# Fitting an antibody to the strands of CsgC

An arginine projects from a strand of the curli assembly protein CsgC, its positive charge set among glutamines, acidic side chains and small hydrophobic patches. This is the surface facing our antibody Fv.

Target sequence: MYTMVLLAALSNQIVFDAQQQGSVWTVVPQVLLAQDCECQIQVEAVRKGSSGNSNTRQRSQAHIKGNAPFQVSRLAINVEPGDDLIIKVSVSDGKTVNLTQQWSPPGTL

Starting design: VH: QVQLQQSGAELVRPGTSVKISCKASGYDITNFFLGWVKQRPGHGLEWIGDIFLGLGVANYNEKFKGKATLTADTSSSTAYMQLSSLTSEDSAVYFCATDEFLGDYWGQGTTLTVSS VL: DIQMTQSSSSFSVSLGDRTTITCKASEDINKNLAWFQQKPGNAPRLLISGASFLATGVPSRFSGSGSGKDYTLSITSLQTEDVATYYCQQIYKGPWTFGGGTKLEIK

Backbone model:
């Protein structure tokens, strides 16, 4: 119990807070950095489905405060049975920060 | 080390089709977009489209819809661009390239010459 | 489509000098702009993304700035290897359009 809690706050990571209600997934990507960053952020959502495909790509720039969760965006995406969905988040400052992480609904891909 | 290797130069007749390949190595390509760019002599660069290789989902510049078809074969880590109904306006160097968040990787270019 | 204009098609500059290359978008692109360098016979090479973020391996004598519609690539202490054509590209709204290019030469 001594130092383990502090170690989680020191790693750079991207995590996804995801909830499903019916066929709709609400996904909130969050960025956790060990230090302040003037960063570029890209969010991509790629869906392949029987009723058609969709692809969104959003870029932003942000000052990300170290050791605090940064909410990138909030995505609500309809996912029918048999659809594939990938949400990919990339964060970079062109120097030492270069993170990419993706998320898909459980039981797909 | 990430590398994009394109197929060789093509000399073809008008009205035919050609398929240009771009083989990726050194990373898992299923998680990234691969873009295609046209460069004609004396003209700048034009974005044709890109494809998310893992799902085969493509985006096109409207100008190239009906001309270009982007596909992917994830088992061979290879993206393809087919150009149809070729005219002299299609003579160009064609590049494949990764998303810059991956770290700016370009194929060596494929020269296409359409002549009668 | 968003039109990207590079007002100069070529420059001649002296070794060691500072130079700037400009790029104007037809609408606000919110710093979603990249700069590329291309030498004859080669593929383009990314220099700057997000208007001001230096790409990995690019010398610090390159820098980018701008906002809204107006963007600038700056090269300080010009070197012989900087002889190339420079393109801007907007990545705000598809299709991702390029400027017409600016050729940089040493006099």
């Amino acid at each position: 119990m001594y130092t383990m809690v502090l170690l989680a706050a020191l790693s750079n990571q991207i995590v996804f807070d995801a909830q499903q209600q019916g066929s709709v997934w609400t996904v909130v990507p969050q960025v956790l950095l060990a230090q302040d960053c003037e960063c570029q952020i890209q969010v991509e959502a790629v869906r392949k489905g029987s009723s058609g495909n969709s692809n969104t790509r959003q870029r932003s720039q942000a000052h990300i405060k170290g050791n605090a969760p940064f909410q990138v965006s909030r995505l609500a995406i309809n996912v029918e049975p048999g659809d594939d969905l990938i949400i990919k988040v990339s964060v970079s400052d062109g120097k030492t920060v270069n993170l990419t992480q993706q998320w898909s609904p459980p039981g797909t891909l | 080390q990430v590398q994009l290797q394109q197929s060789g130069a093509e000399l073809v007749r008008p009205g035919t089709s050609v398929k240009i390949s771009c083989k990726a190595s050194g990373y898992d390509i299923t998680n990234f977009f691969l873009g295609w760019v046209k460069q004609r002599p004396g003209h700048g660069l034009e974005w044709i489209g890109d494809i998310f290789l893992g799902l085969g989902v493509a985006n096109y510049n409207e100008k190239f819809k009906g001309k270009a078809t982007l596909t992917a074969d994830t088992s061979s880590s290879t993206a393809y661009m087919q150009l149809s109904s070729l005219t002299s306006e299609d003579s160009a160097v064609y590049f494949c390239a990764t998303d810059e968040f991956l770290g700016d990787y370009w194929g060596q270019g494929t020269t296409l010459t359409v002549s009668s | 489509d968003i039109q990207m204009t590079q007002s100069s098609s070529s420059f001649s500059v002296s070794l060691g000098d500072r130079t700037t290359i400009t790029c104007k978008a037809s609408e606000d692109i919110n710093k979603n702009l990249a700069w590329f360098q291309q030498k004859p016979g080669n593929a383009p090479r990314l220099l700057i993304s997000g208007a001001s973020f230096l790409a990995t391996g690019v010398p610090s004598r390159f820098s980018g700035s701008g906002s809204g519609k107006d963007y600038t690539l700056s090269i300080t202490s010009l070197q012989t290897e900087d002889v190339a054509t420079y393109y801007c590209q907007q990545i705000y709204k598809g299709p991702w359009t390029f400027g017409g290019g600016t050729k940089l030469e040493i006099k």

All structures and effects on binding here come from computation, not experiment. Numbering is sequential along each chain. Antibody residues are marked VH or VL, and unmarked residues belong to CsgC. Each mutant is built on and compared with the template, the best design so far.

## 1. What do VH F32Y and VH F101G do together?

VH F32 rests against K88. VH F101, in CDR-H3, lies across Q40, Q42, R59, S90 and S92.

Prediction: The mutant underperforms by a wide margin in silico and is dropped. VH Y32 only grazes K88, and VH G101 holds no steady contact. Losing the broad CDR-H3 ring is the likelier cause, though neither mutation is tested alone.

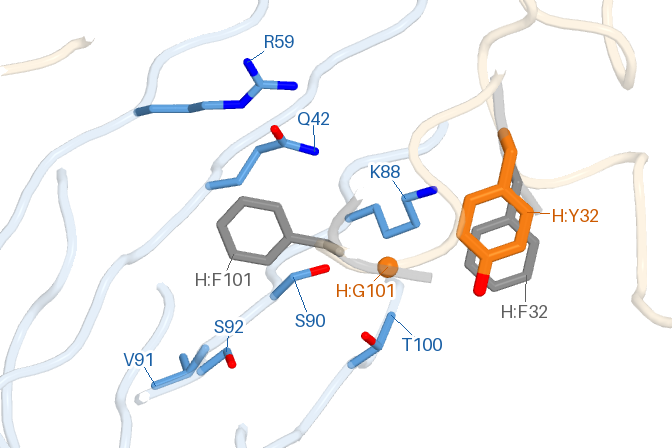
VH F101G and VH F32Y near Q42, R59, K88 and S90, with old side chains gray, new ones orange and target residues blue. The close-ups each come from a single predicted structure, whose polar contacts are dashed; the text goes by what most predictions agree on, which may be fewer bonds.

## 2. How does VH F32N fare with VL W96Y?

Both replace aromatics lying against basic residues: VH F32 against K88, and VL W96 against R57.

Prediction: This pair outperforms the template in silico and replaces it. VH N32 hydrogen-bonds to K88, while VL Y96 just brushes R57. An amide may suit the lysine's charged tip better than a ring does, but the credit cannot be divided.

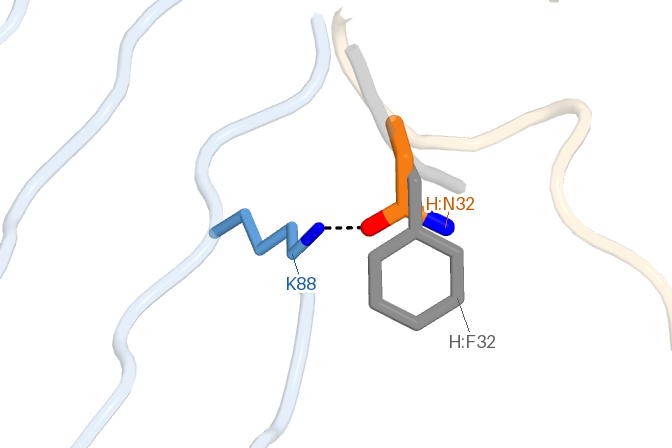
VH F32N beside K88.

## 3. What follows from VL T56I?

VL T56, in CDR-L2, lightly touches the loop residue G94.

Prediction: Computed affinity holds level, and the template stays. Isoleucine also just grazes G94, probably burying too little surface to matter.

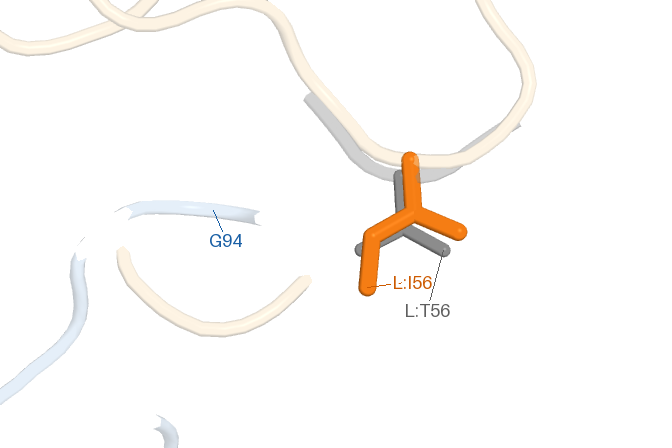
VL T56I beside G94.

## 4. What does VH D99E change?

VH D99 forms a salt bridge with R59 but sits near the like charge of E44.

Prediction: The mutant performs about the same in silico and is not kept. The longer glutamate pairs with R57 instead, and the VL I91 backbone gains a hydrogen bond to R59. Trading one arginine for another may be an even exchange.

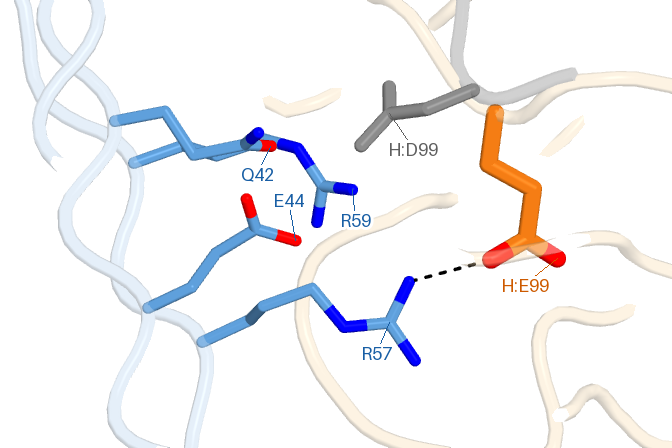
VH D99E among Q42, E44, R57 and R59.

## 5. How do VH N31L, VH F33I and VH F101Y combine?

VH N31 touches Q102, and its backbone hydrogen-bonds to K88. VH F33 covers E44, V46, N55 and R57, while VH F101 spans Q40, I41, Q42, R59 and S90.

Prediction: Modelled affinity is essentially unchanged, so the template stands. VH L31 preserves the old contacts, but VH I33 retains only E44, and VH Y101 only Q40 and R59. Gains and losses could be cancelling.

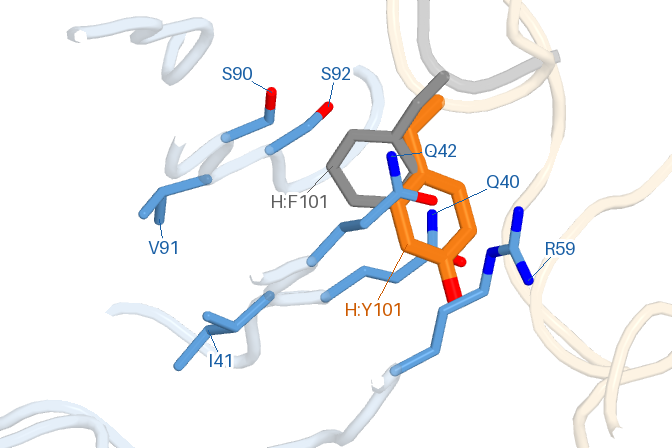
VH F101Y near Q40, I41, Q42, R59 and S90.

## 6. What is the effect of VL F53V?

The CDR-L2 ring of VL F53 spreads over E38, C39, Q40, Q61 and D93.

Prediction: Predicted affinity decreases, and the mutation is discarded. Valine meets only G94. Although hydrophobic, it seems too short to cover the original patch.

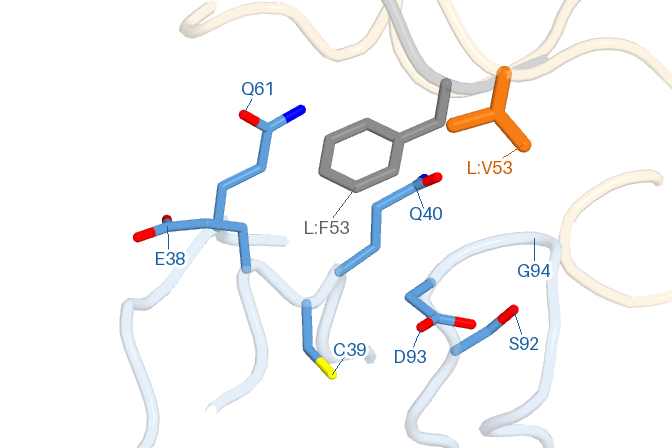
VL F53V near E38, C39, Q40, Q61, D93 and G94.

## 7. What does VH N31L do alone?

VH N31 leans on Q102 and bonds to K88 through its backbone.

Prediction: Predicted affinity increases, making this mutant the template. Leucine keeps both contacts and also reaches I86, a hydrophobic pairing that plausibly explains the gain. Its companions in mutant 5 may have masked this benefit.

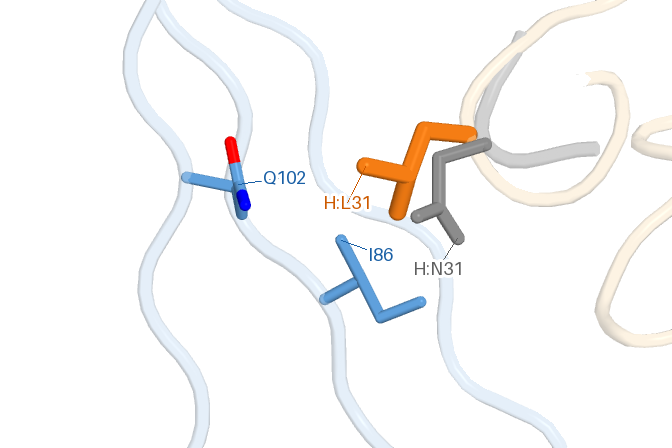
VH N31L beside I86 and Q102.

## 8. What happens with VH F33I, VH D50R and VH N59K?

VH F33 sits on E44, V46, N55 and R57. In CDR-H2, VH D50 makes a salt bridge with R57, and VH N59 hydrogen-bonds to N55.

Prediction: Predicted affinity decreases sharply, and the mutant is rejected. No reliable binding arrangement emerges, so new contacts cannot be read. Adding positive charges near R57 may cause repulsion, and the smaller VH I33 may contribute.

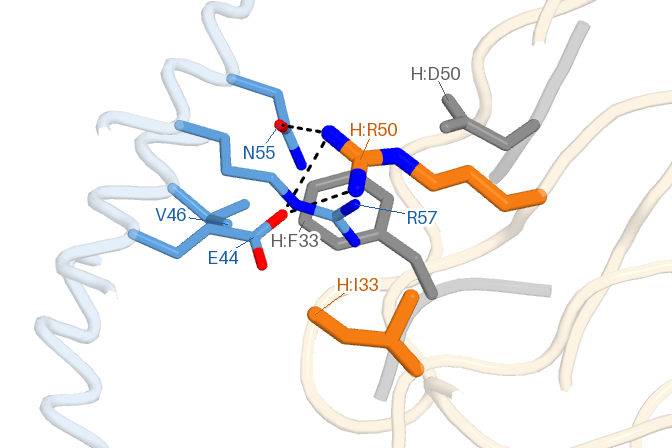
VH F33I and VH D50R with E44, V46, N55 and R57.

## 9. How does VH D50L compare?

Here the acid paired with R57 becomes a neutral, hydrophobic residue.

Prediction: In silico, the mutant heavily underperforms the template, which stays. Leucine only skims N55 and R57. VH F33 loses its packing against R57, and VL Y96 loses a hydrogen bond it makes to R57 in the current template. VH D99 picks up a salt bridge to that arginine, apparently without compensating. The acid at VH 50 seems to organize this cluster.

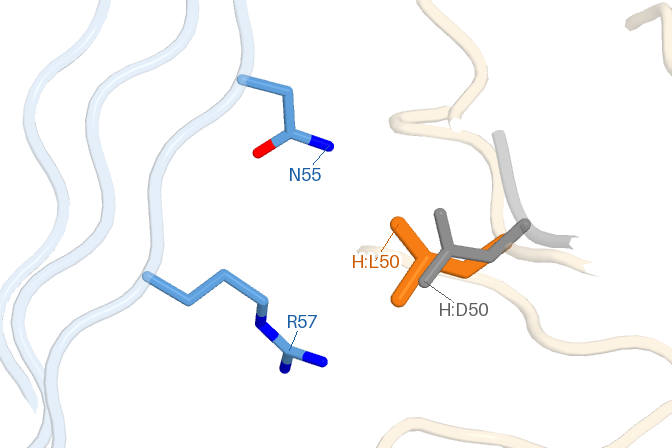
VH D50L beside N55 and R57.

## 10. What comes of VH L102F?

VH L102, in CDR-H3, has no lasting contact with CsgC.

Prediction: The two designs come out about even in silico, and leucine stays. The ring reaches S92, but touching a small polar side chain probably offers little.

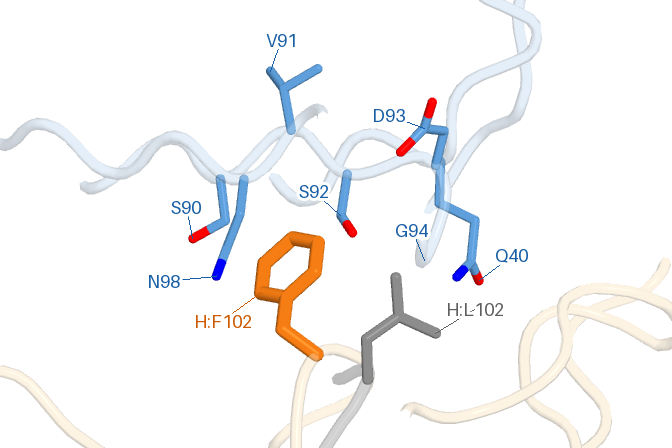
VH L102F near Q40, S90, S92 and G94.

## 11. Where does VL L54D lead?

VL L54 makes only glancing contact with G94.

Prediction: Computed affinity hardly moves, and the template is retained. Aspartate finds no steady partner, suggesting that this position lies outside the working interface.

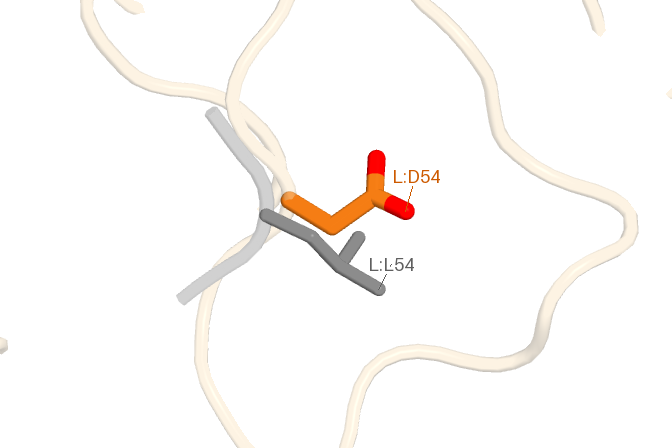
VL L54D, with no target residue close enough to be drawn.

## 12. What about VL F53S?

A small polar residue replaces the ring covering E38, C39, Q40, Q61 and D93.

Prediction: The mutant underperforms in silico and is set aside. Serine makes no stable contact, and hydrogen bonds from VL G50 to Q40 and from VH D99 to Q42 disappear. As with valine, lost coverage is the likely cost.

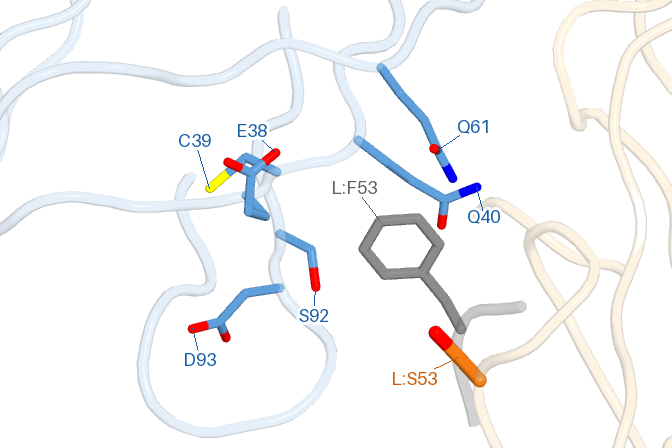
VL F53S near E38, C39, Q40, Q61 and D93.

## 13. What do VH D99R, VL G50M and VL Y96S do together?

VH D99 bonds to Q42 and pairs with R59. The VL G50 backbone hydrogen-bonds to Q40 and Q61, while VL Y96 packs against and hydrogen-bonds to R57.

Prediction: Predicted affinity decreases, so none is kept. VH R99 puts positive charge beside R59, which loses its salt bridge to VH E100. VL S96 lets go of R57. VL M50 lies against Q40, R59 and S60 but gives up the backbone bond to Q40. Any of these changes could contribute.

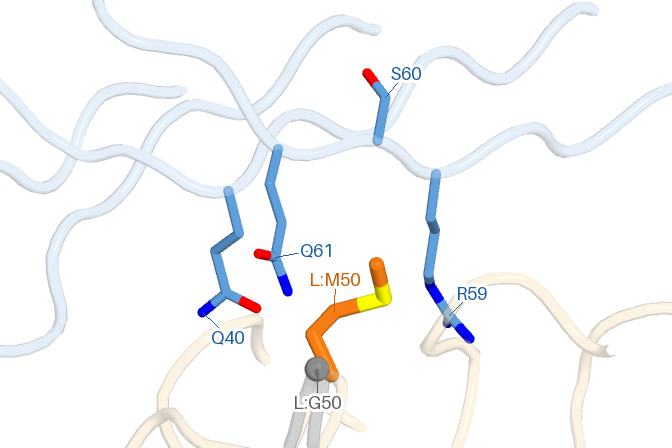
VL G50M beside Q40, R59, S60 and Q61.

## 14. How do VL G50S, VL F53M and VL I91V fare?

VL G50 bonds to Q40 and Q61, VL F53 covers the patch around them, and VL I91 rests on R59.

Prediction: The trio underperforms in silico, leaving the template in place. VL S50 touches Q40 without the backbone bonds, VL M53 reaches only Q40 and D93, and VL V91 still meets R59. A looser fit around the glutamines is a plausible explanation.

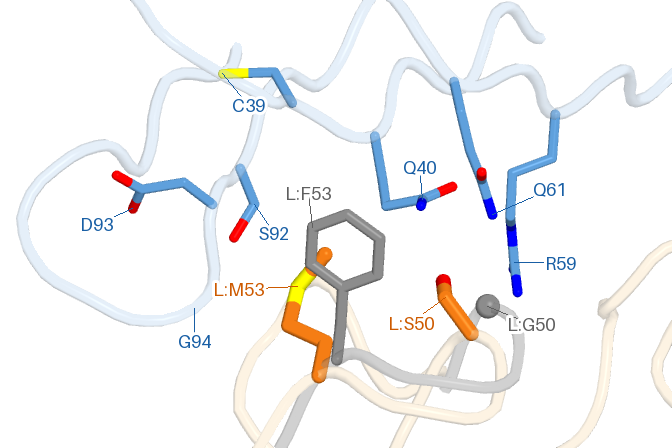
VL F53M and VL G50S near Q40, R59, Q61 and D93.

## 15. What results from VH G54A, VL A55G and VL I91L?

Neither VH G54 nor VL A55 steadily touches CsgC, while VL I91 lies against R59.

Prediction: This mutant outperforms the template in silico, and all three mutations are kept. VH A54 grazes I86, VL G55 stays out of contact, and VL L91 still meets R59. These small contact changes do not explain the gain.

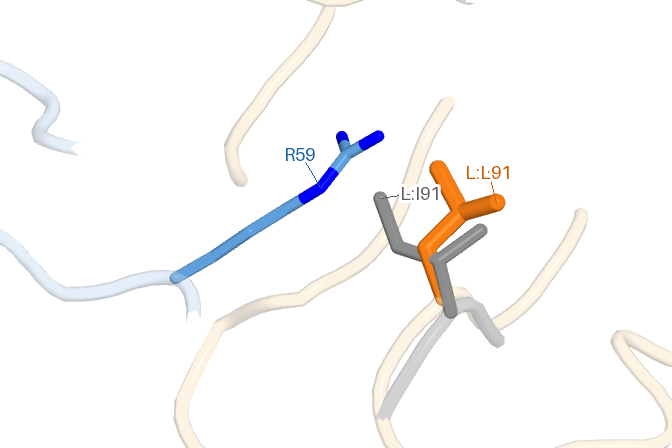
VL I91L beside R59.

## What CsgC wants from a binder

Mutant 15 is the best design, with a confidently modelled interface and far higher predicted affinity than the start. It carries VH N31L, VH F32N, VH G54A, VL A55G, VL I91L and VL W96Y.

Final design: VH: QVQLQQSGAELVRPGTSVKISCKASGYDITLNFLGWVKQRPGHGLEWIGDIFLALGVANYNEKFKGKATLTADTSSSTAYMQLSSLTSEDSAVYFCATDEFLGDYWGQGTTLTVSS VL: DIQMTQSSSSFSVSLGDRTTITCKASEDINKNLAWFQQKPGNAPRLLISGASFLGTGVPSRFSGSGSGKDYTLSITSLQTEDVATYYCQQLYKGPYTFGGGTKLEIK

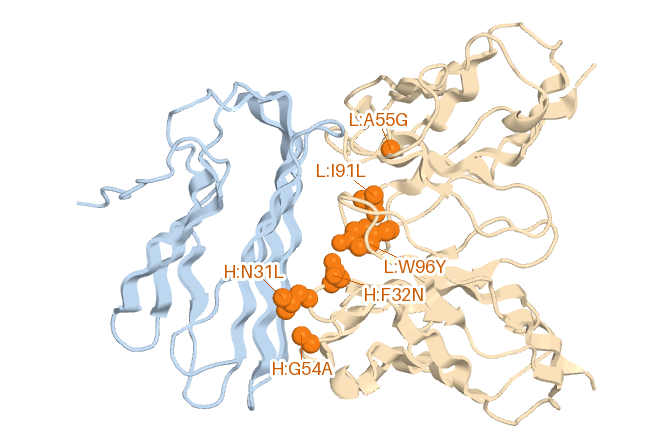
The final complex, with CsgC pale blue, the antibody pale orange and side chains that differ from the start as orange spheres.

The predictions favor acids facing the target's arginines, above all VH D50 at R57, with VH F33 and VL Y96 alongside. VH D99 and VH E100 meet R59, and glutamate is tolerated at VH 99.

They also favor broad rings over the strands: VL F53 on the patch around Q40 and Q61 and, with less direct evidence, VH F101 near Q42 and S90. Leucine suits VH 31 beside I86. The best design also offers K88 a hydrogen bond from VH N32 and keeps the backbone bonds of VL G50. Hydrophobic VH F52, VH L55 and VH V57 cover V46, though they are never varied.

The predictions argue against removing the acid at VH 50, placing positive charge near R57 or R59, or stripping the rings from VL 53 and VH 101. The peripheral mutations tried at VL 54, VL 56 and VH 102 make little predicted difference.